The starting design is a 94-residue minibinder that lays its beta strands against the helices of tubulin-specific chaperone A from Sordariomycetes. All structures and binding changes here are computed, not measured.

Target sequence: MPAPSPLTIATQSVQRLVKEEKYYRKELTQQSERVKKLEAELKAAGSDADGNSGFVLKQEQKAVDETRAVFAPLNKRIEEAVQRLEEQIATAESENAPPEEIAKAKEALELGKSVEEPPVA

Starting design: GKLSDEDIERIVAAAESAGFEIFSENPTESPSHRVIALFFDDELFVAFVFRGDDLVVRAVYDDGESIKTAELTADAADEEEIAEAIRELVAEVQ

In silico complex, binder last:
């Protein structure tokens, strides 16, 4: 069975990293919404009568911070994978690789380039 | 804590003993944090990270139209508990 081409390897690397980033971004949004809700509930109550709401808020904020920390290294990996994919597309075109393989690679490239900037702290 | 190389080795072994072939191992690391994502195919991955002392295990199924997720915590030292968590979560998201 033939080994996957460098073009295919680079294509798949971008595709998987983009799926991972999409997931962490969705998680960060959900966590941030829970923090906002907890903050509003604590403010509306005027005090933290049994101390429990302040503790829960602090733990949820820590979860937000941990998820946010993933984006800088992940986006760097995506940028590097995108650059490697660009190089492999140029090589594949110069070597007349199958057009369908190049089309899949270009589609993955557009996905990788469309990743938004990481949320700021 | 932060996932060690030994933790990742145990996680990989657990996924294999649960019956899954690992298509890709994707570690992502910052100075204070390490996540490992194991892809079982192009639509299904399971991510592992410490939250405090708890190993959070989270399955993600993304077929391009929708995304389903589920999570459990497991003891990072207990390979069989990790394997059972993976089986249960993967079944839940599919």
């Amino acid at each position: 069975m033939p080994a996957p081409s460098p073009l295919t390897i680079a294509t798949q690397s971008v595709q998987r990293l983009v799926k991972e980033e999409k997931y962490y971004r969705k998680e960060l949004t959900q966590q941030s919404e829970r923090v906002k809700k907890l903050e509003a509930e604590l403010k509306a109550a005027g005090s933290d009568a049994d101390g429990n709401s302040g503790f829960v808020l602090k733990q949820e904020q820590k979860a937000v911070d941990e998820t946010r920390a993933v984006f800088a290294p992940l986006n760097k990996r995506i940028e590097e994978a995108v650059q490697r994919l660009e190089e492999q597309i140029a090589t594949a075109e110069s070597e007349n690789a199958p057009p369908e393989e190049i089309a899949k690679a270009k589609e993955a490239l557009e996905l990788g380039k469309s990743v938004e900037e990481p949320p700021v702290a | 804590g932060k996932l060690s190389d030994e933790d990742i080795e145990r996680i990989v072994a657990a996924a294999e003993s649960a019956g899954f072939e690992i298509f890709s191992e994707n570690p992502t690391e910052s100075p204070s944090h390490r996540v490992i994502a194991l892809f079982f195919d192009d639509e299904l991955f399971v991510a592992f990270v410490f939250r405090g002392d708890d190993l959070v295990v989270r399955a993600v199924y993304d077929d391009g139209e929708s995304i389903k997720t589920a999570e459990l915590t497991a003891d990072a030292a207990d390979e069989e508990e990790i394997a059972e968590a993976i089986r249960e979560l993967v079944a839940e998201v599919q």

The binder's first strand reaches target Arg77, its second meets target Arg16 and Glu66, and the others gather around target Tyr23. Each variant is compared with the parent sequence, the best design so far.

## Positions 12 and 33

Binder Val12, in the first helix, has no lasting target contact; His33 rests against target Glu66. Does Val12Thr with His33Val improve predicted binding?

No, it is a regression. No reliable bound arrangement emerges, and the two effects cannot be separated.

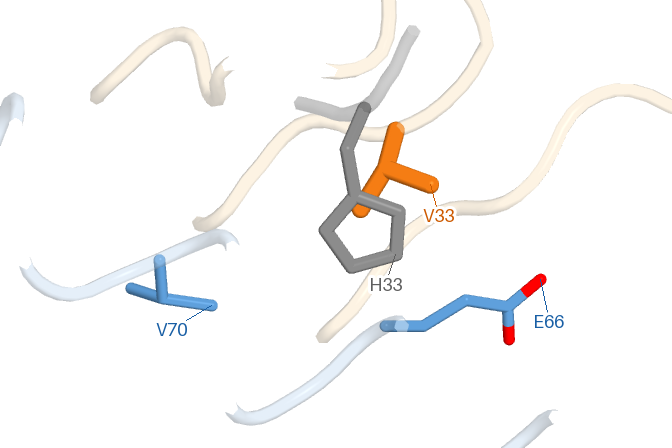
His33Val near target Glu66 and Val70, with the old side chain gray, the new orange and target residues blue. Throughout, dashed lines are the polar contacts of just the one model drawn; only those that persist from model to model count as bonds in the text.

## Position 26

Binder Asn26 grazes target Arg16, Leu17, Glu20 and Arg77. Suppose Asn26Trp is introduced: what happens to binding?

It is predicted to weaken sharply. The binder's placement becomes uncertain, perhaps because this spot cannot accommodate a bulky indole ring.

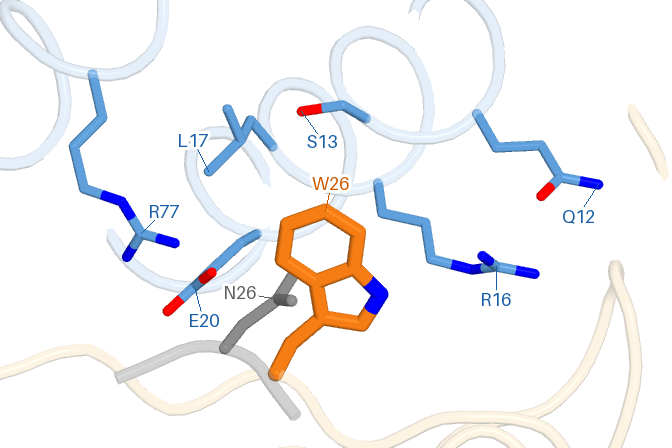
Asn26Trp among target Arg16, Leu17, Glu20 and Arg77.

## Position 23

Binder Phe23, on the first strand, makes no persistent target contact. Is Phe23Asp affinity-enhancing, affinity-reducing or affinity-neutral?

Affinity-enhancing, as modelled, and it is carried forward. The aspartate forms a salt bridge with target Arg16, so complementary charge probably explains the gain.

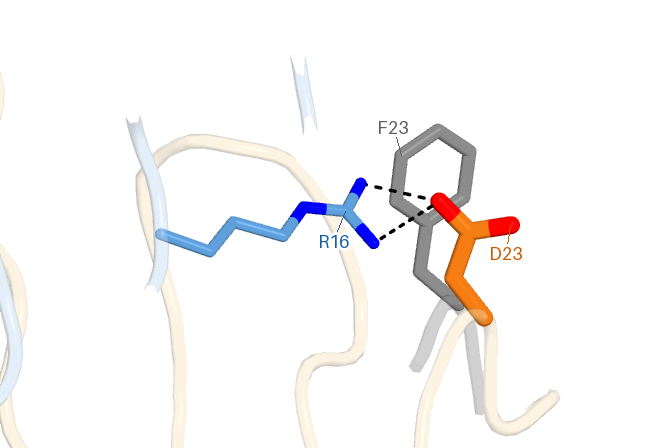
Phe23Asp beside target Arg16.

## Positions 23, 43 and 58

Binder Asp23 and Arg58 pair with target Arg16 and Glu27 respectively, while loop residue Glu43 brushes target Lys19. Do Asp23Asn, Glu43Asp and Arg58Val improve binding?

No, a large regression is predicted, with no dependable placement. Removing the charges behind those salt bridges is a plausible cause.

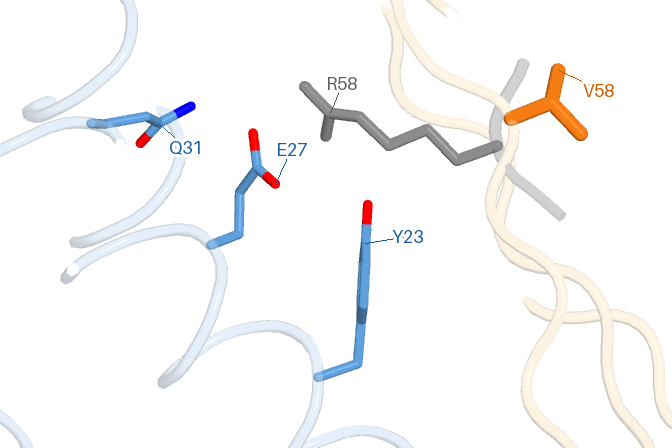
Arg58Val, laid onto the earlier pose, near target Tyr23, Glu27 and Gln31.

## Positions 29, 30 and 39

Binder Glu29 skims target Pro73, Ser30 meets target Ala69, and Phe39 leans on target Arg16. What would Glu29Met, Ser30Asn and Phe39Thr do together?

Predicted binding falls steeply, and the complex is left uncertain. Losing the aromatic ring may matter, though that change is not isolated.

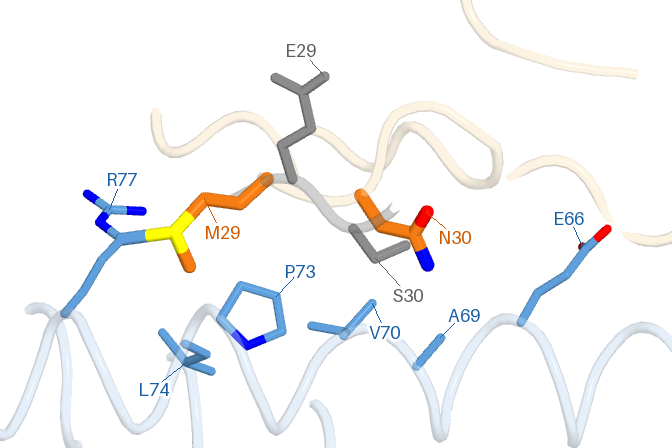
Ser30Asn and Glu29Met near target Ala69, Val70 and Pro73.

## Position 37

Binder Ala37, on the second strand, sits against target Glu20. Would you class Ala37Arg as enhancing, reducing or neutral?

Strongly affinity-reducing in the prediction, with no convincing fit. Opposite charges look attractive, but there is probably too little room for arginine.

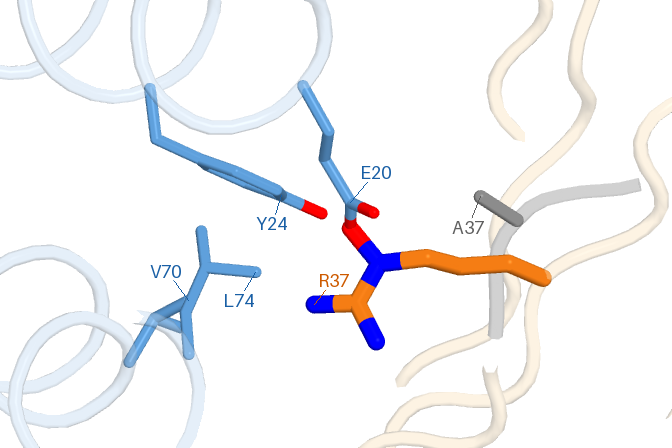
Ala37Arg near target Glu20, Tyr24, Val70 and Leu74.

## Positions 33 and 39

On the binder's second strand, His33 touches target Glu66 and Phe39 touches target Arg16. Does His33Val with Phe39Trp represent an improvement?

Yes, predicted binding improves, and both enter the parent sequence. Valine keeps the Glu66 contact, while tryptophan spans target Arg16, Lys19 and Glu20, hydrogen-bonding to the last. Its broader ring and NH donor offer a likely explanation, although valine may contribute.

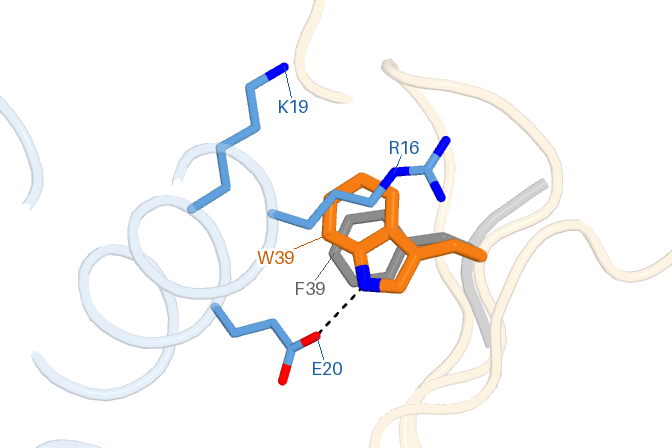
Phe39Trp beside target Arg16, Lys19 and Glu20.

## Positions 37, 39 and 69

Binder Ala37 and Trp39 both contact target Glu20, and Thr69 now only grazes target Tyr23. Suppose Ala37Val, Trp39Tyr and Thr69Ile are introduced: what follows?

Binding is expected to weaken greatly. No trustworthy arrangement appears; crowding at binder position 37 or loss of the indole could be responsible.

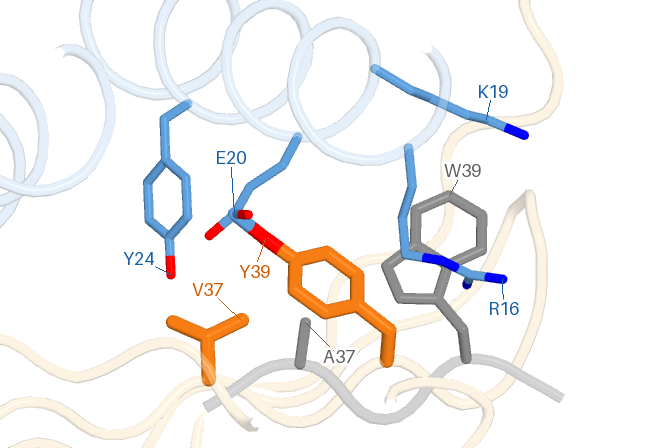
Trp39Tyr and Ala37Val near target Arg16, Lys19, Glu20 and Tyr24.

## Position 51

Binder Arg51, on the third strand, lies against target Ala63. Does Arg51Tyr enhance affinity, reduce it or leave it alone?

It reduces computed affinity. Tyrosine hydrogen-bonds to target Glu66, but binder Val35 and Ala37 lose their packing against target Val70 and Glu20 respectively. Those losses may outweigh the new bond.

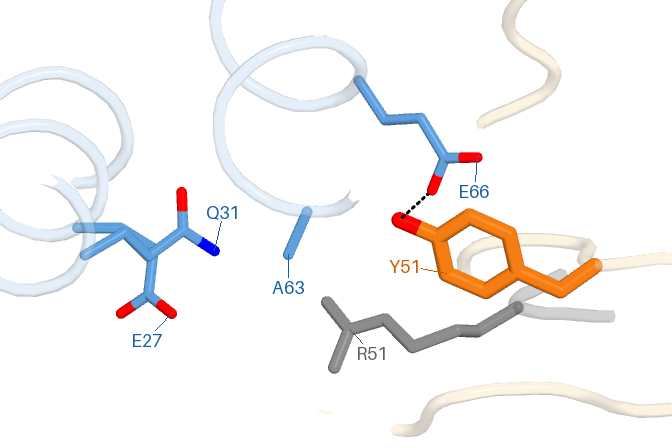
Arg51Tyr near target Ala63 and Glu66.

## Positions 26, 29 and 45

Binder Asn26 now hydrogen-bonds to target Glu20, Glu29 skims target Pro73, and Phe45 covers target Glu20 and Tyr23. Is the Asn26Asp, Glu29Ile and Phe45Met variant an improvement?

No, it is a large predicted regression. Asp26 makes a backbone hydrogen bond with target Arg77 but none with Glu20, and Met45 loses target Tyr23. Repulsion between the acids and the missing ring may both count.

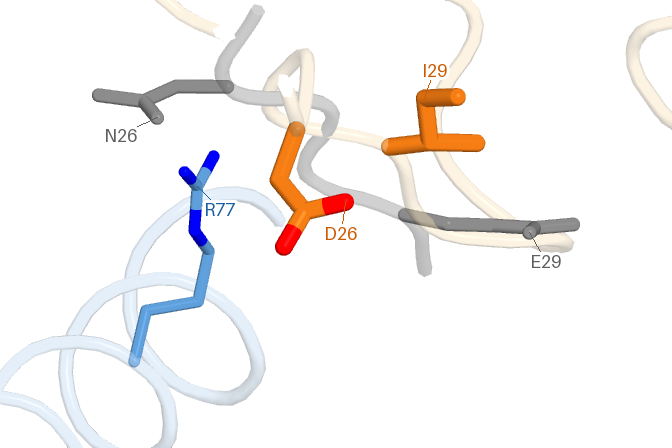
Asn26Asp and Glu29Ile near target Arg77, with the old binder laid onto the new pose.

## Positions 26 and 29

Again binder Asn26 bonds to target Glu20, and Glu29 hardly reaches target Pro73. What would happen with Asn26Arg and Glu29Ile?

Modelled binding weakens severely. Arg26 finds no stable partner, Ile29 only brushes target Arg77, and the strand loses hydrogen bonds to target Arg16 and Arg77. The long arginine may dislodge it, though isoleucine could share the blame.

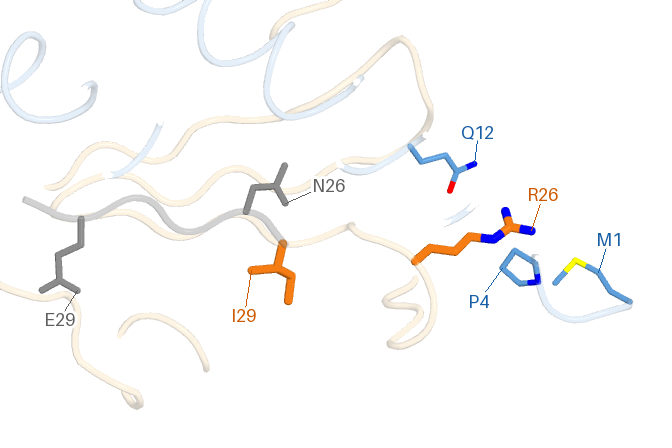
Asn26Arg and Glu29Ile with target Met1, Pro4 and Gln12, the old binder laid onto the new pose.

## Position 30

Binder Ser30 rests on target Ala69. How would you categorise Ser30Val: enhancing, reducing or neutral?

Strongly affinity-reducing, by prediction. Valine meets target Pro73 instead, and binder Thr28 loses target Leu74. A branched side chain may shift the strand, but these modest changes hardly explain so large a drop.

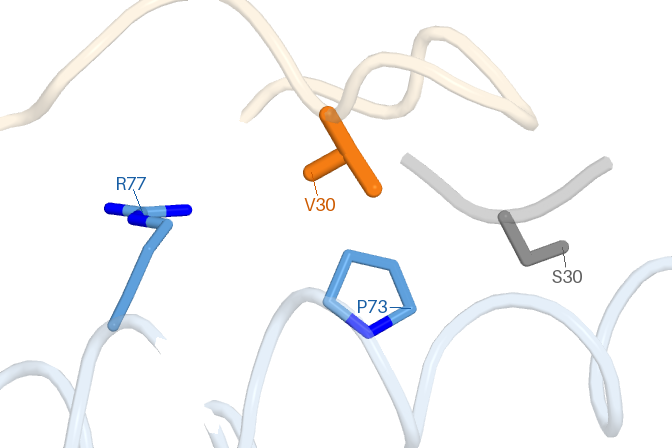
Ser30Val near target Pro73 and Arg77, with the old binder laid onto the new pose.

## Positions 37 and 39

Binder Ala37 adjoins target Glu20, while Trp39 covers target Arg16, Lys19 and Glu20. Does Ala37Arg with Trp39Asp improve binding?

No, the prediction is far worse, with no settled placement. Ala37Arg is already damaging alone, and trading the indole for an acid beside target Glu20 probably adds to the trouble.

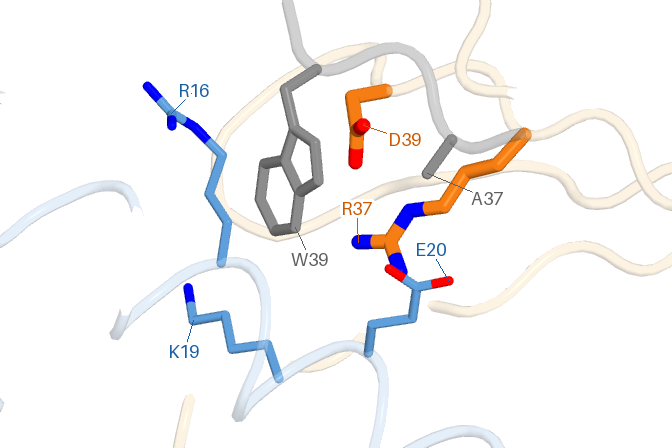
Trp39Asp and Ala37Arg near target Arg16, Lys19 and Glu20.

## Position 27

Binder Pro27 makes a backbone hydrogen bond with target Arg77. Suppose Pro27Val is introduced: how does binding respond?

It is predicted to improve, and the replacement is kept. The backbone bond persists, while neighbouring Asn26 gains packing against target Leu17 and Glu20 and a hydrogen bond to Arg77, which binder Thr28 loses. Valine suits strands better than proline does, so this segment may settle more comfortably.

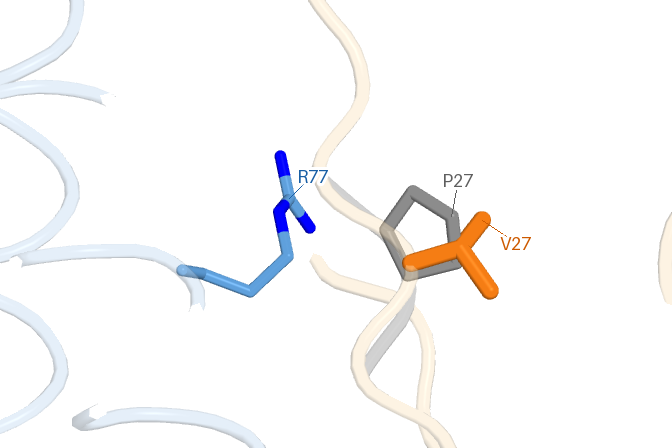
Pro27Val beside target Arg77.

## Positions 23, 58 and 70

Binder Asp23 pairs with target Arg16, Arg58 hydrogen-bonds to target Tyr23, and Ala70 has no regular target partner. Together, are Asp23Glu, Arg58Phe and Ala70Glu enhancing, reducing or neutral?

They greatly reduce predicted affinity. Glu23 retains the salt bridge and Glu70 stays unengaged, but Phe58 loses target Tyr23 and binder Asp62 releases target Lys19. These losses may explain the decline.

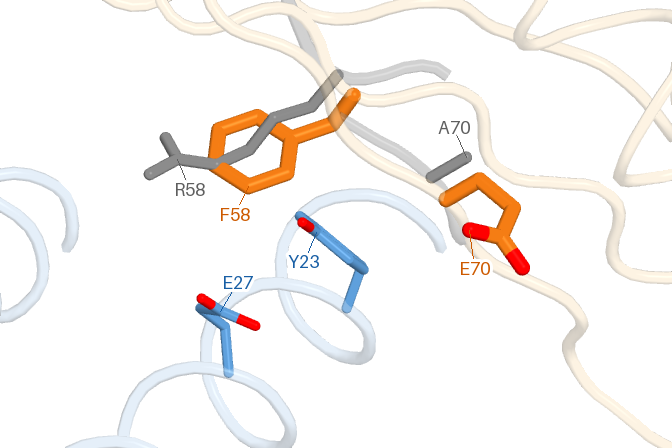
Arg58Phe and Ala70Glu with target Tyr23 and Glu27.

## Position 58

Binder Arg58, on the fourth strand, both touches and hydrogen-bonds to target Tyr23. Does Arg58Ser represent an improvement?

No; predicted binding is about the same, and the parent sequence stays. Serine preserves both interactions, suggesting that hydrogen bonding matters more here than length or charge.

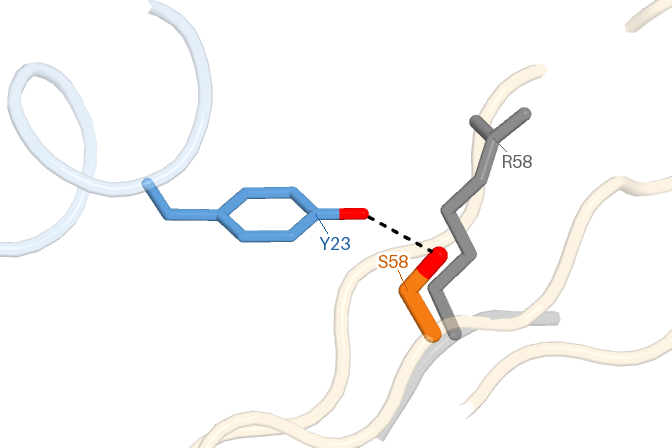
Arg58Ser beside target Tyr23.

## Positions 49, 52 and 58

Binder Val49, on the third strand, and loop residue Gly52 lack lasting target contacts, while Arg58 holds target Tyr23. What would Val49Arg, Gly52Asn and Arg58Ser do?

Binding is expected to improve, and all three are kept. Arg49 hydrogen-bonds to target Tyr23 and forms a salt bridge with Glu27, Asn52 makes a backbone hydrogen bond with target Glu66, and Ser58 retains Tyr23. Since Arg58Ser alone is neutral, the gain probably involves one or both of its companions, perhaps with serine making room for the new arginine.

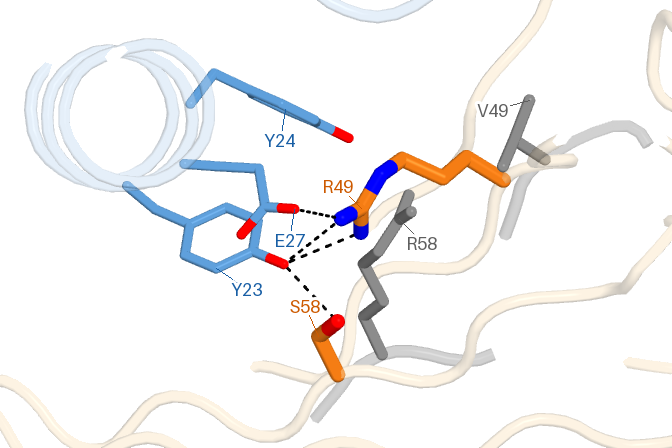
Arg58Ser and Val49Arg near target Tyr23, Tyr24 and Glu27.

## What the target wants

That last variant is the best overall, with predicted binding far better than the start. It carries Phe23Asp, Pro27Val, His33Val, Phe39Trp, Val49Arg, Gly52Asn and Arg58Ser.

Final sequence: GKLSDEDIERIVAAAESAGFEIDSENVTESPSVRVIALWFDDELFVAFRFRNDDLVVSAVYDDGESIKTAELTADAADEEEIAEAIRELVAEVQ

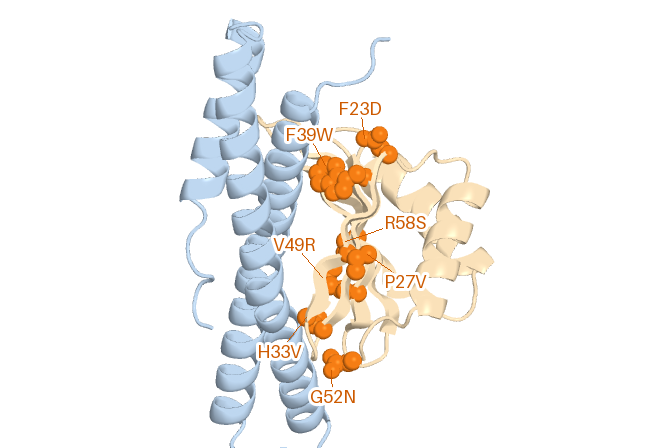
The final complex, with the target pale blue, the binder pale orange and side chains that differ from the start as orange spheres.

Around target Arg16, Lys19 and Glu20, the predictions favor an acid at binder position 23, tryptophan at 39 and a small alanine at 37. Around target Tyr23 and Glu27, they favor an aromatic ring at binder position 45, arginine at 49 and a hydrogen-bonding side chain at 58. Along the target helix running from Glu66 to Arg77, they favor valine at binder positions 27 and 33, threonine at 28, serine at 30 and asparagine at 52. Several of these preferences rest on combined replacements or on contacts alone, and are less certain.

The predictions argue against bulky residues in place of binder Asn26 or Ala37, valine at 30 and tyrosine at 51. Variants that shrink position 39 or make 58 hydrophobic also fare badly, though always alongside other changes. A new contact appears most useful when the surrounding strands keep their hold.